Reading the interface between a nanobody and a barstar family protein

The target is a barstar family protein from Hymenobacter.

Target sequence: MVVVIDARQITDHVSFHTVFAQAFGFPEFYGKNMEAWIDCMSYLDQSTARMTTVHCEAGSAVTLRLDYAADFLERLPMIFQDLIECSAFVNWRRAVNNMPGILILAYHN

Starting nanobody, numbered sequentially rather than by an antibody scheme: QVQLQESGGGLVQAGGSLRLSCAVSGITISNYLMYWYRQAPGKQRELVAIIITAGSTGYADSAKGRFTISRDNTKNTVYLQMDNLKPEDTAVYYCNALSLADNYWGQGTQVTVSS

In silico complex, binder last:
Amino acid sequence: MVVVIDARQITDHVSFHTVFAQAFGFPEFYGKNMEAWIDCMSYLDQSTARMTTVHCEAGSAVTLRLDYAADFLERLPMIFQDLIECSAFVNWRRAVNNMPGILILAYHN
Amino acid sequence: QVQLQESGGGLVQAGGSLRLSCAVSGITISNYLMYWYRQAPGKQRELVAIIITAGSTGYADSAKGRFTISRDNTKNTVYLQMDNLKPEDTAVYYCNALSLADNYWGQGTQVTVSS
Repeated sequence: MVVVIDARQITDHVSFHTVFAQAFGFPEFYGKNMEAWIDCMSYLDQSTARMTTVHCEAGSAVTLRLDYAADFLERLPMIFQDLIECSAFVNWRRAVNNMPGILILAYHN
Repeated sequence: QVQLQESGGGLVQAGGSLRLSCAVSGITISNYLMYWYRQAPGKQRELVAIIITAGSTGYADSAKGRFTISRDNTKNTVYLQMDNLKPEDTAVYYCNALSLADNYWGQGTQVTVSS
């Protein structure tokens, strides 16, 4: 499964969370912080957790394709770094629980 | 051993209030997605409220504006404050703790709202 993010729509922390909430269908109560983002993205293969409306099958992964990634990095290096670190943390949390990683980052310009 | 112990249910007249508690041992609730579910006789279990690890809360449409989920990490306890209760809120209420590795349920507490 591939989810495409047009990084030109990300201009600050608020728009980062809005873009991801729309792309993955985060719940209405989504707190717009990276801890909430980690919670939502950790359960992409578990629809019963009710953290997203976009799901992959158990044992599969979601490829997160970032379009205009070079532009994103240049404009918002700290938000880009947060995305990388928190994506790695999602996969690490799953690994320590003997679960396969769930996020694959792909950069596209 | 993990235990989720619900309490605070009972009989109340319509328009009244109850506060449910879910006392948890064997895990640290701040590391879990914490839910309240309910099940009326002959019906499917339905989500009522959630509090995520970061502390944000969410509610089913039937509960919005009337119910409040909260947690006390020092007491390792989750609460459901239920105000303006209606007969259709009559159900067994269950506490649920979910993480990547774990899915724990309590035994439930009965709430009965008389007209």

The site combines helical residues, including E35, A36, D39, S42, Y43, A49, R93, R94 and N97, with loop residues E28 to G31, Q46, R50, M51 and M99. The nanobody meets it with all three CDR loops and some framework. All structures and outcomes here are model predictions, so experiments could show different effects on binding. Each trial mutates the working design, meaning the best nanobody so far.

Trial 1. The mutation is I to F at position 52 in CDR2, where isoleucine rests against target A36 and M51. The variant is predicted to bind more weakly and is set aside. It has no reliable pose, but a rigid aromatic ring may be too bulky here.

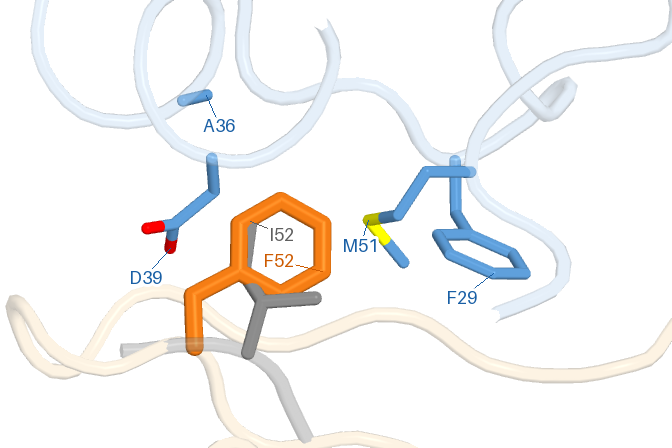
I to F at position 52 near target A36 and M51, with the old side chain gray, the new one orange and target residues blue. In every panel, a dashed line is a polar contact in that particular model; the text goes by what most predictions agree on, which may be fewer bonds.

Trial 2. Y to P at position 35 in CDR1 accompanies S to R at position 99 in CDR3. The tyrosine lies against target A49 and hydrogen-bonds to its backbone, while the serine grazes target Y43. The result is a predicted loss, with an uncertain pose. Proline cannot supply that hydrogen bond, though either mutation could be responsible.

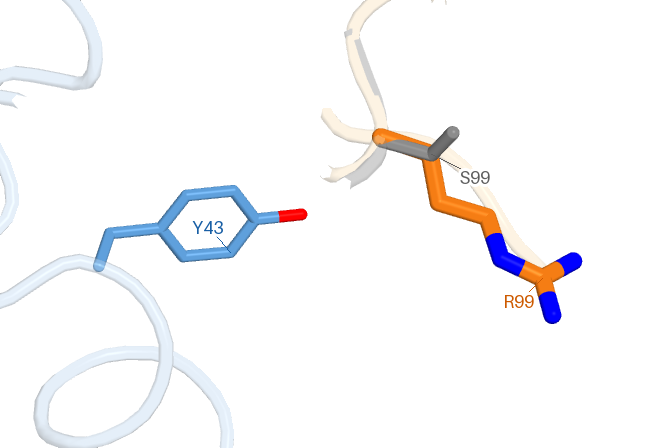
S to R at position 99 beside target Y43, with the variant laid onto the earlier design's pose.

Trial 3. Y to V at position 35 comes with L to I at position 98 in CDR3. Both original residues contact target A49. This pair underperforms in silico and yields no dependable pose. Valine lacks tyrosine's reach and hydroxyl, and isoleucine branches closer to the backbone than leucine, so both may fit less well around A49.

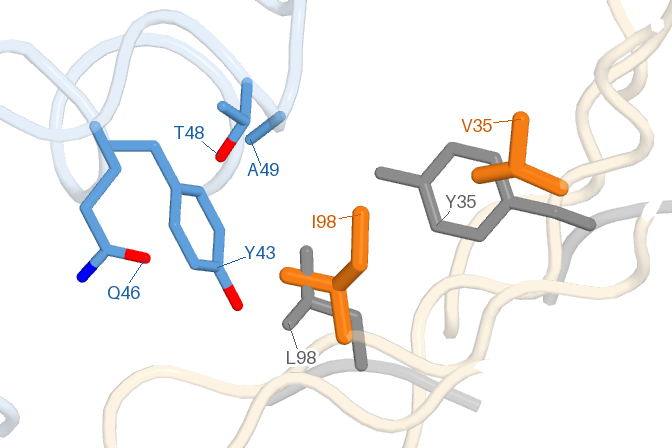
L to I at position 98 and Y to V at position 35, near target Y43 and A49.

Trial 4. The mutation is L to G at position 100 in CDR3. Leucine nestles among target S42, Y43, R93, R94, N97 and M99, and its backbone hydrogen-bonds to Y43. Glycine is predicted to be deleterious, and the binder's placement becomes uncertain. Removing the side chain probably empties this pocket and loosens the loop.

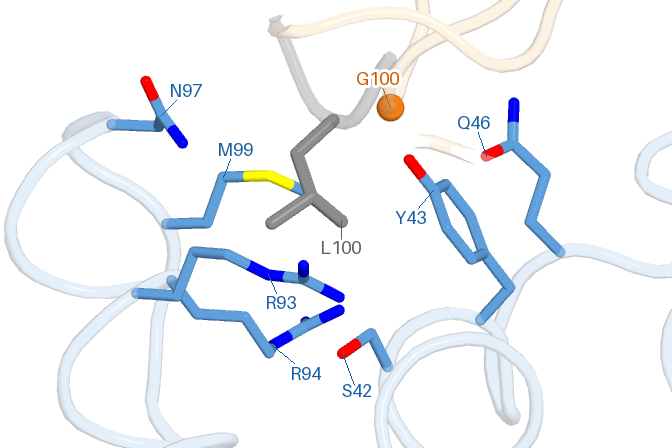
L to G at position 100 among target Y43, R93, R94, N97 and M99.

Trial 5. Next is S to L at position 99, where serine only brushes target Y43. A large predicted gain makes this the working design. Leucine touches target Y43, R93 and N97 only lightly, so the contacts do not explain the size of the effect. It might favor a useful CDR3 conformation.

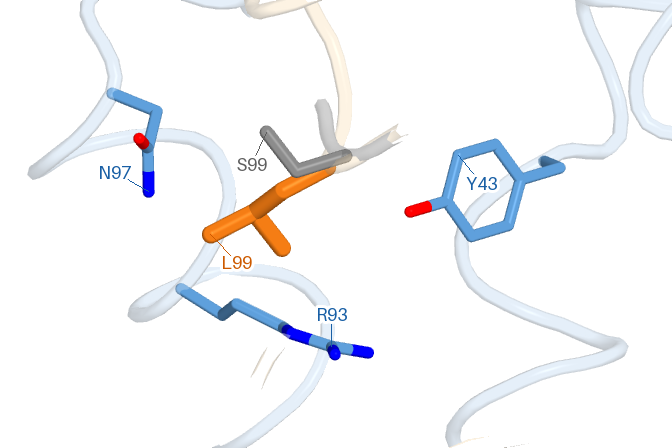
S to L at position 99 near target Y43, R93 and N97.

Trial 6. I to R at position 52 is paired with D to K at position 102 in CDR3. The isoleucine now contacts target F29, A36 and M51, and the aspartate skims target N97. The variant is predicted to bind far more weakly, and no pose is trustworthy. Arginine may be too long and charged for those nonpolar neighbors, but the charge reversal at 102 could also matter.

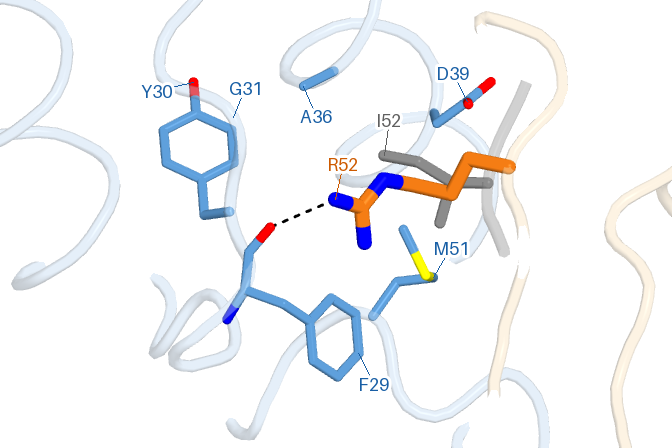
I to R at position 52 near target F29, A36, D39 and M51.

Trial 7. Y to N at position 35 joins L to V at position 100, changing both the residue bonded to target A49 and the one in the pocket by target Y43 and R94. Together they are predicted to be severely damaging. The pose is unresolved, but both replacements are shorter and may fall short of their partners.

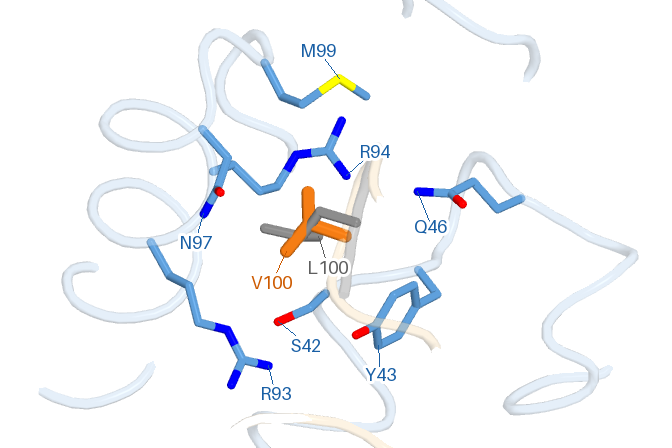
L to V at position 100 among target Y43, R94, N97 and M99.

Trial 8. The mutations are I to T at position 52 and L to Y at position 100. The isoleucine sits against target F29, A36 and M51, and the leucine occupies the pocket by target Y43. The pair outperforms in silico and enters the working design. T52 keeps the M51 contact and hydrogen-bonds to target D39. Binder A54 adds a backbone bond to D39, although binder T53 stops packing there. Y100 fills the pocket and hydrogen-bonds to target R93 and, through its backbone, to Q46. Either the small polar residue or the larger ring could account for the gain.

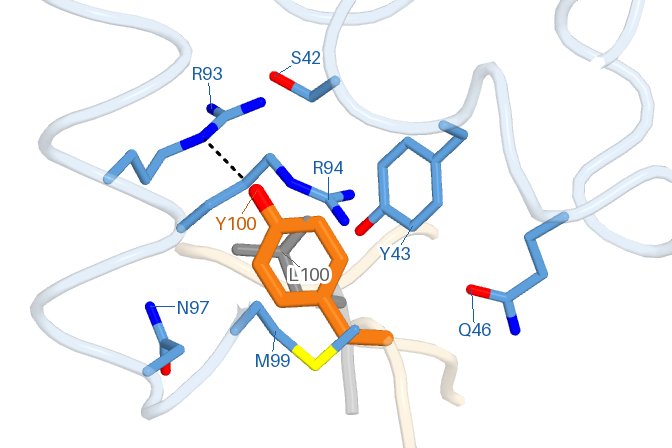
L to Y at position 100 among target Y43, Q46, R93 and R94.

Trial 9. S to G at position 56 in CDR2 is combined with Y to F at position 100. Serine lightly touches target F29, G31 and A36, while tyrosine fills the pocket and bonds to target R93. The combination is predicted to be neutral, so the working design stands. G56 merely grazes F29, which binder T52 now contacts. F100 retains the pocket packing and the Q46 backbone bond without the R93 hydrogen bond, suggesting that the ring matters more than its hydroxyl.

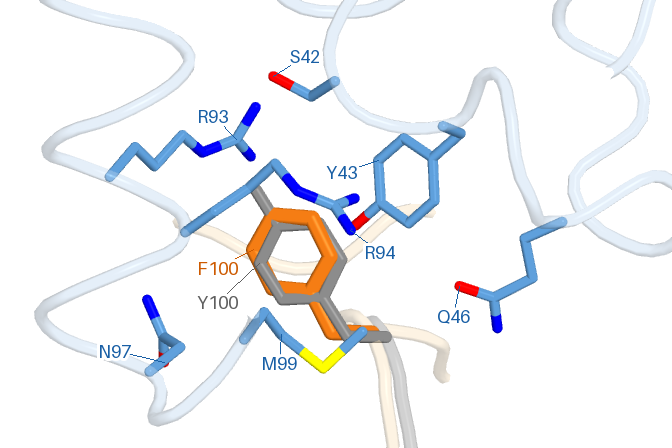
Y to F at position 100 among target Y43, Q46, R93 and R94.

Trial 10. The mutation is L to P at position 99, where leucine now leans on target N97. The predicted loss is large. Proline makes no lasting target contact, although binder Y32 gains a hydrogen bond to N97 and binder L33 meets target A49. Proline restricts the backbone and lacks an amide hydrogen, so it may distort CDR3 beside the pocket.

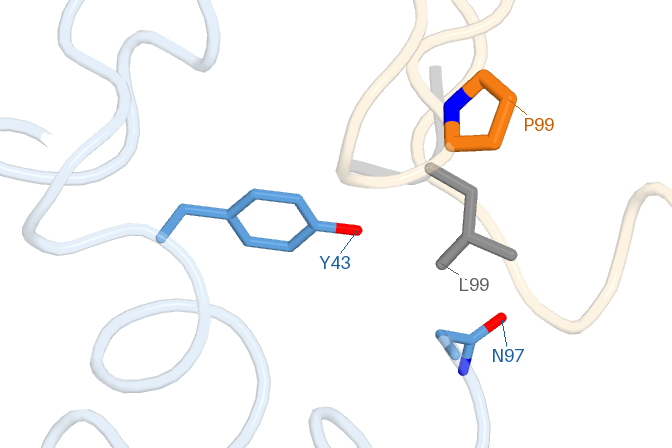
L to P at position 99 near target Y43 and N97.

Trial 11. L to F at position 33 in CDR1 comes with S to M at position 56. Leucine contacts target Y43 and M51, while serine only skims target F29, G31 and A36. The variant is predicted to bind more tightly and becomes the working design. F33 extends its packing to target D39, and M56 lies along target F29, Y30, G31 and A36. Binder Y100 regains a backbone bond to Y43, while the hydrogen bonds from binder T53 to D39 and from Y100 to target R93 disappear. Broader packing plausibly outweighs those losses, though the two mutations' shares are unknown.

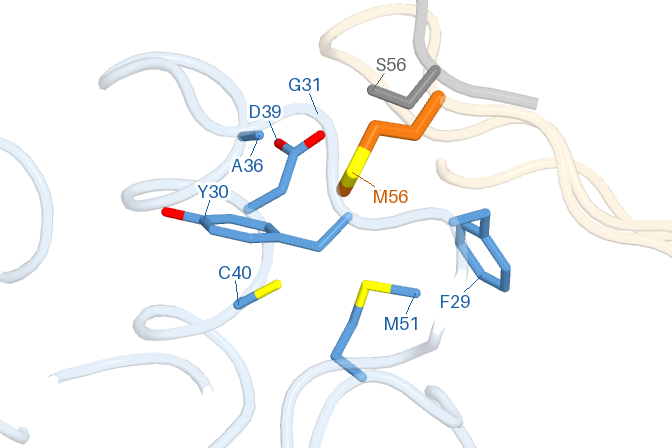
S to M at position 56 beside target F29, Y30, G31 and A36.

Trial 12. Y to T at position 100 replaces the ring held among target S42, Y43, R94, N97 and M99. This is predicted to be strongly deleterious. Threonine keeps the backbone bonds to target Y43 and Q46 but packs only against R94 and M99, which binder A101 also reaches. Backbone bonds apparently cannot compensate for an underfilled pocket.

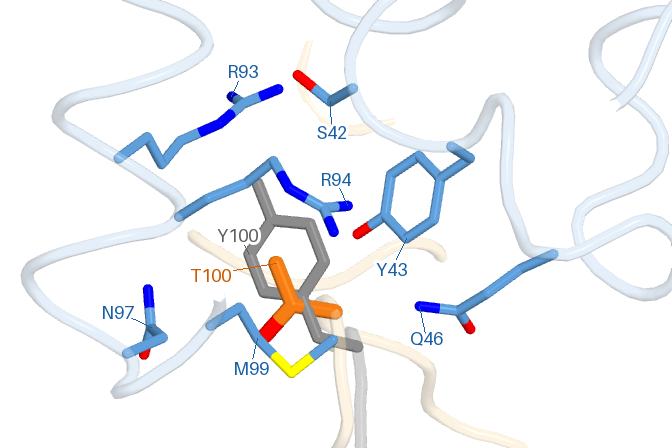
Y to T at position 100 among target Y43, Q46, R94 and M99.

Trial 13. The mutation is M to L at position 56, where methionine spans target F29, Y30, G31 and A36. Leucine underperforms in silico by a wide margin. It retains only the G31 contact, and binder D61 ends up near the like-charged target E28. Since glycine was tolerated in an earlier pairing, lost packing may not be the whole story. Branched leucine may fit awkwardly where flexible methionine lies flat.

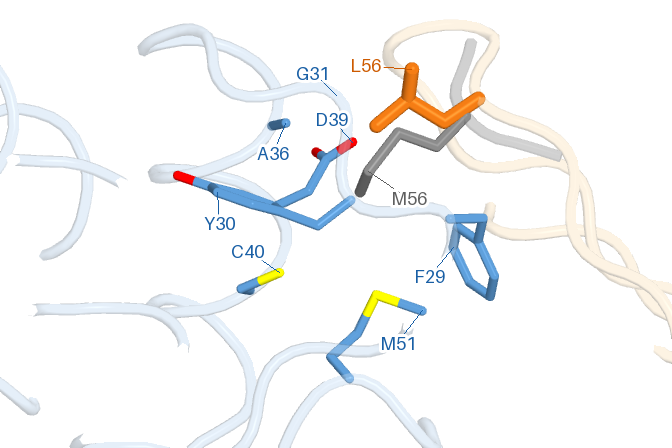
M to L at position 56 beside target F29, Y30, G31 and A36.

Trial 14. L to P at position 98 alters a residue resting on target Y43 and A49. A large predicted loss follows, with no convincing pose. Proline probably sacrifices that packing and constrains the start of CDR3.

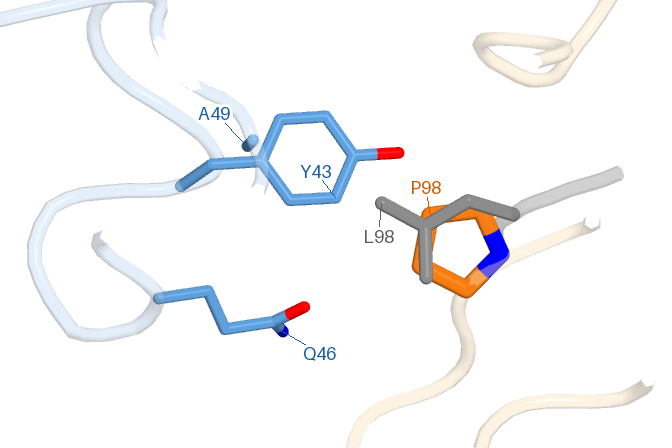
L to P at position 98 near target Y43, Q46 and A49.

Trial 15. F to Y at position 33 accompanies A to L at position 54 in CDR2. Phenylalanine contacts target D39, Y43 and M51, while alanine touches target E35 and bonds to D39 through its backbone. The pair is predicted to be highly damaging and leaves the pose uncertain. A buried hydroxyl or a bulky leucine could each crowd the region around D39.

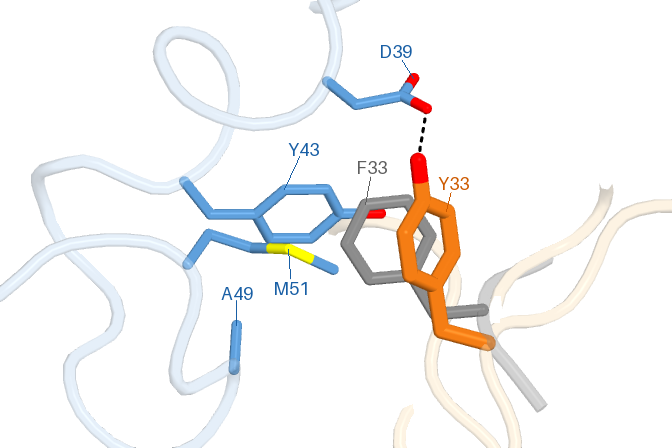
F to Y at position 33 near target D39, Y43 and M51.

Trial 16. Y to D at position 35 is paired with Y to H at position 100. The first tyrosine bonds to target A49, and the second fills the pocket by target Y43 and R94. This variant is predicted to bind more weakly and is set aside. D35 has no persistent target contact. H100 keeps its backbone bonds but loses the packing against R94, and binder L98 leaves Y43. Both shorter side chains may contribute.

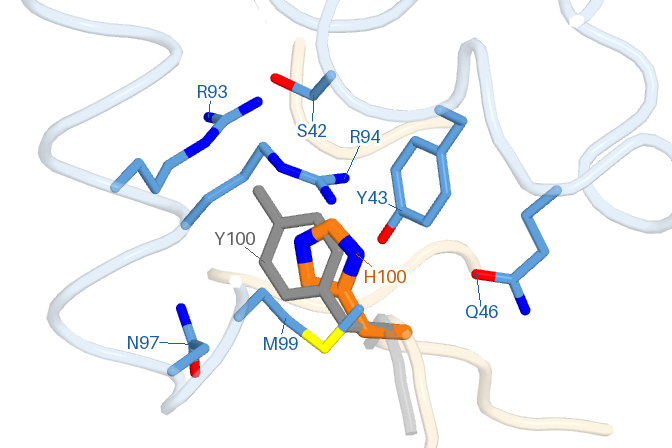
Y to H at position 100 among target Y43, Q46, R94 and N97.

The best design overall comes from trial 11 and carries F33, T52, M56, L99 and Y100. Its interface is modelled with confidence, and it is predicted to bind far more tightly than the starting nanobody.

Final sequence: QVQLQESGGGLVQAGGSLRLSCAVSGITISNYFMYWYRQAPGKQRELVAIITTAGMTGYADSAKGRFTISRDNTKNTVYLQMDNLKPEDTAVYYCNALLYADNYWGQGTQVTVSS

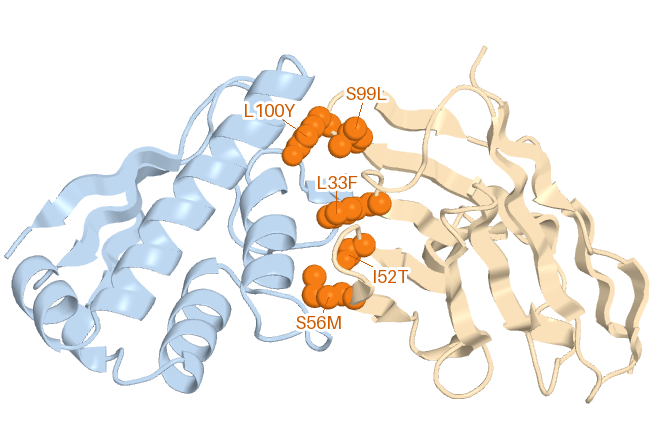
The final complex, with the target pale blue, the binder pale orange and side chains that differ from the start as orange spheres.

The predictions favor a large aromatic residue, Y or F, at binder position 100, filling the pocket by target Y43, R94, N97 and M99. Beside it they favor leucine at 99 and 98. Around target D39 and M51, they favor F33 and a small hydrogen-bonding T52, each introduced with another mutation, and flexible M56 suits the target surface from F29 to A36. Binder Y35, bonded to target A49, appears worth keeping, although it was never mutated alone. The framework adds untested contacts: I50 with target F29, Y37 and L47 with target R50, and a salt bridge from K64 to target E28. The predictions argue against small residues at 100, proline at 98 or 99, leucine at 56 and bulky residues at 52.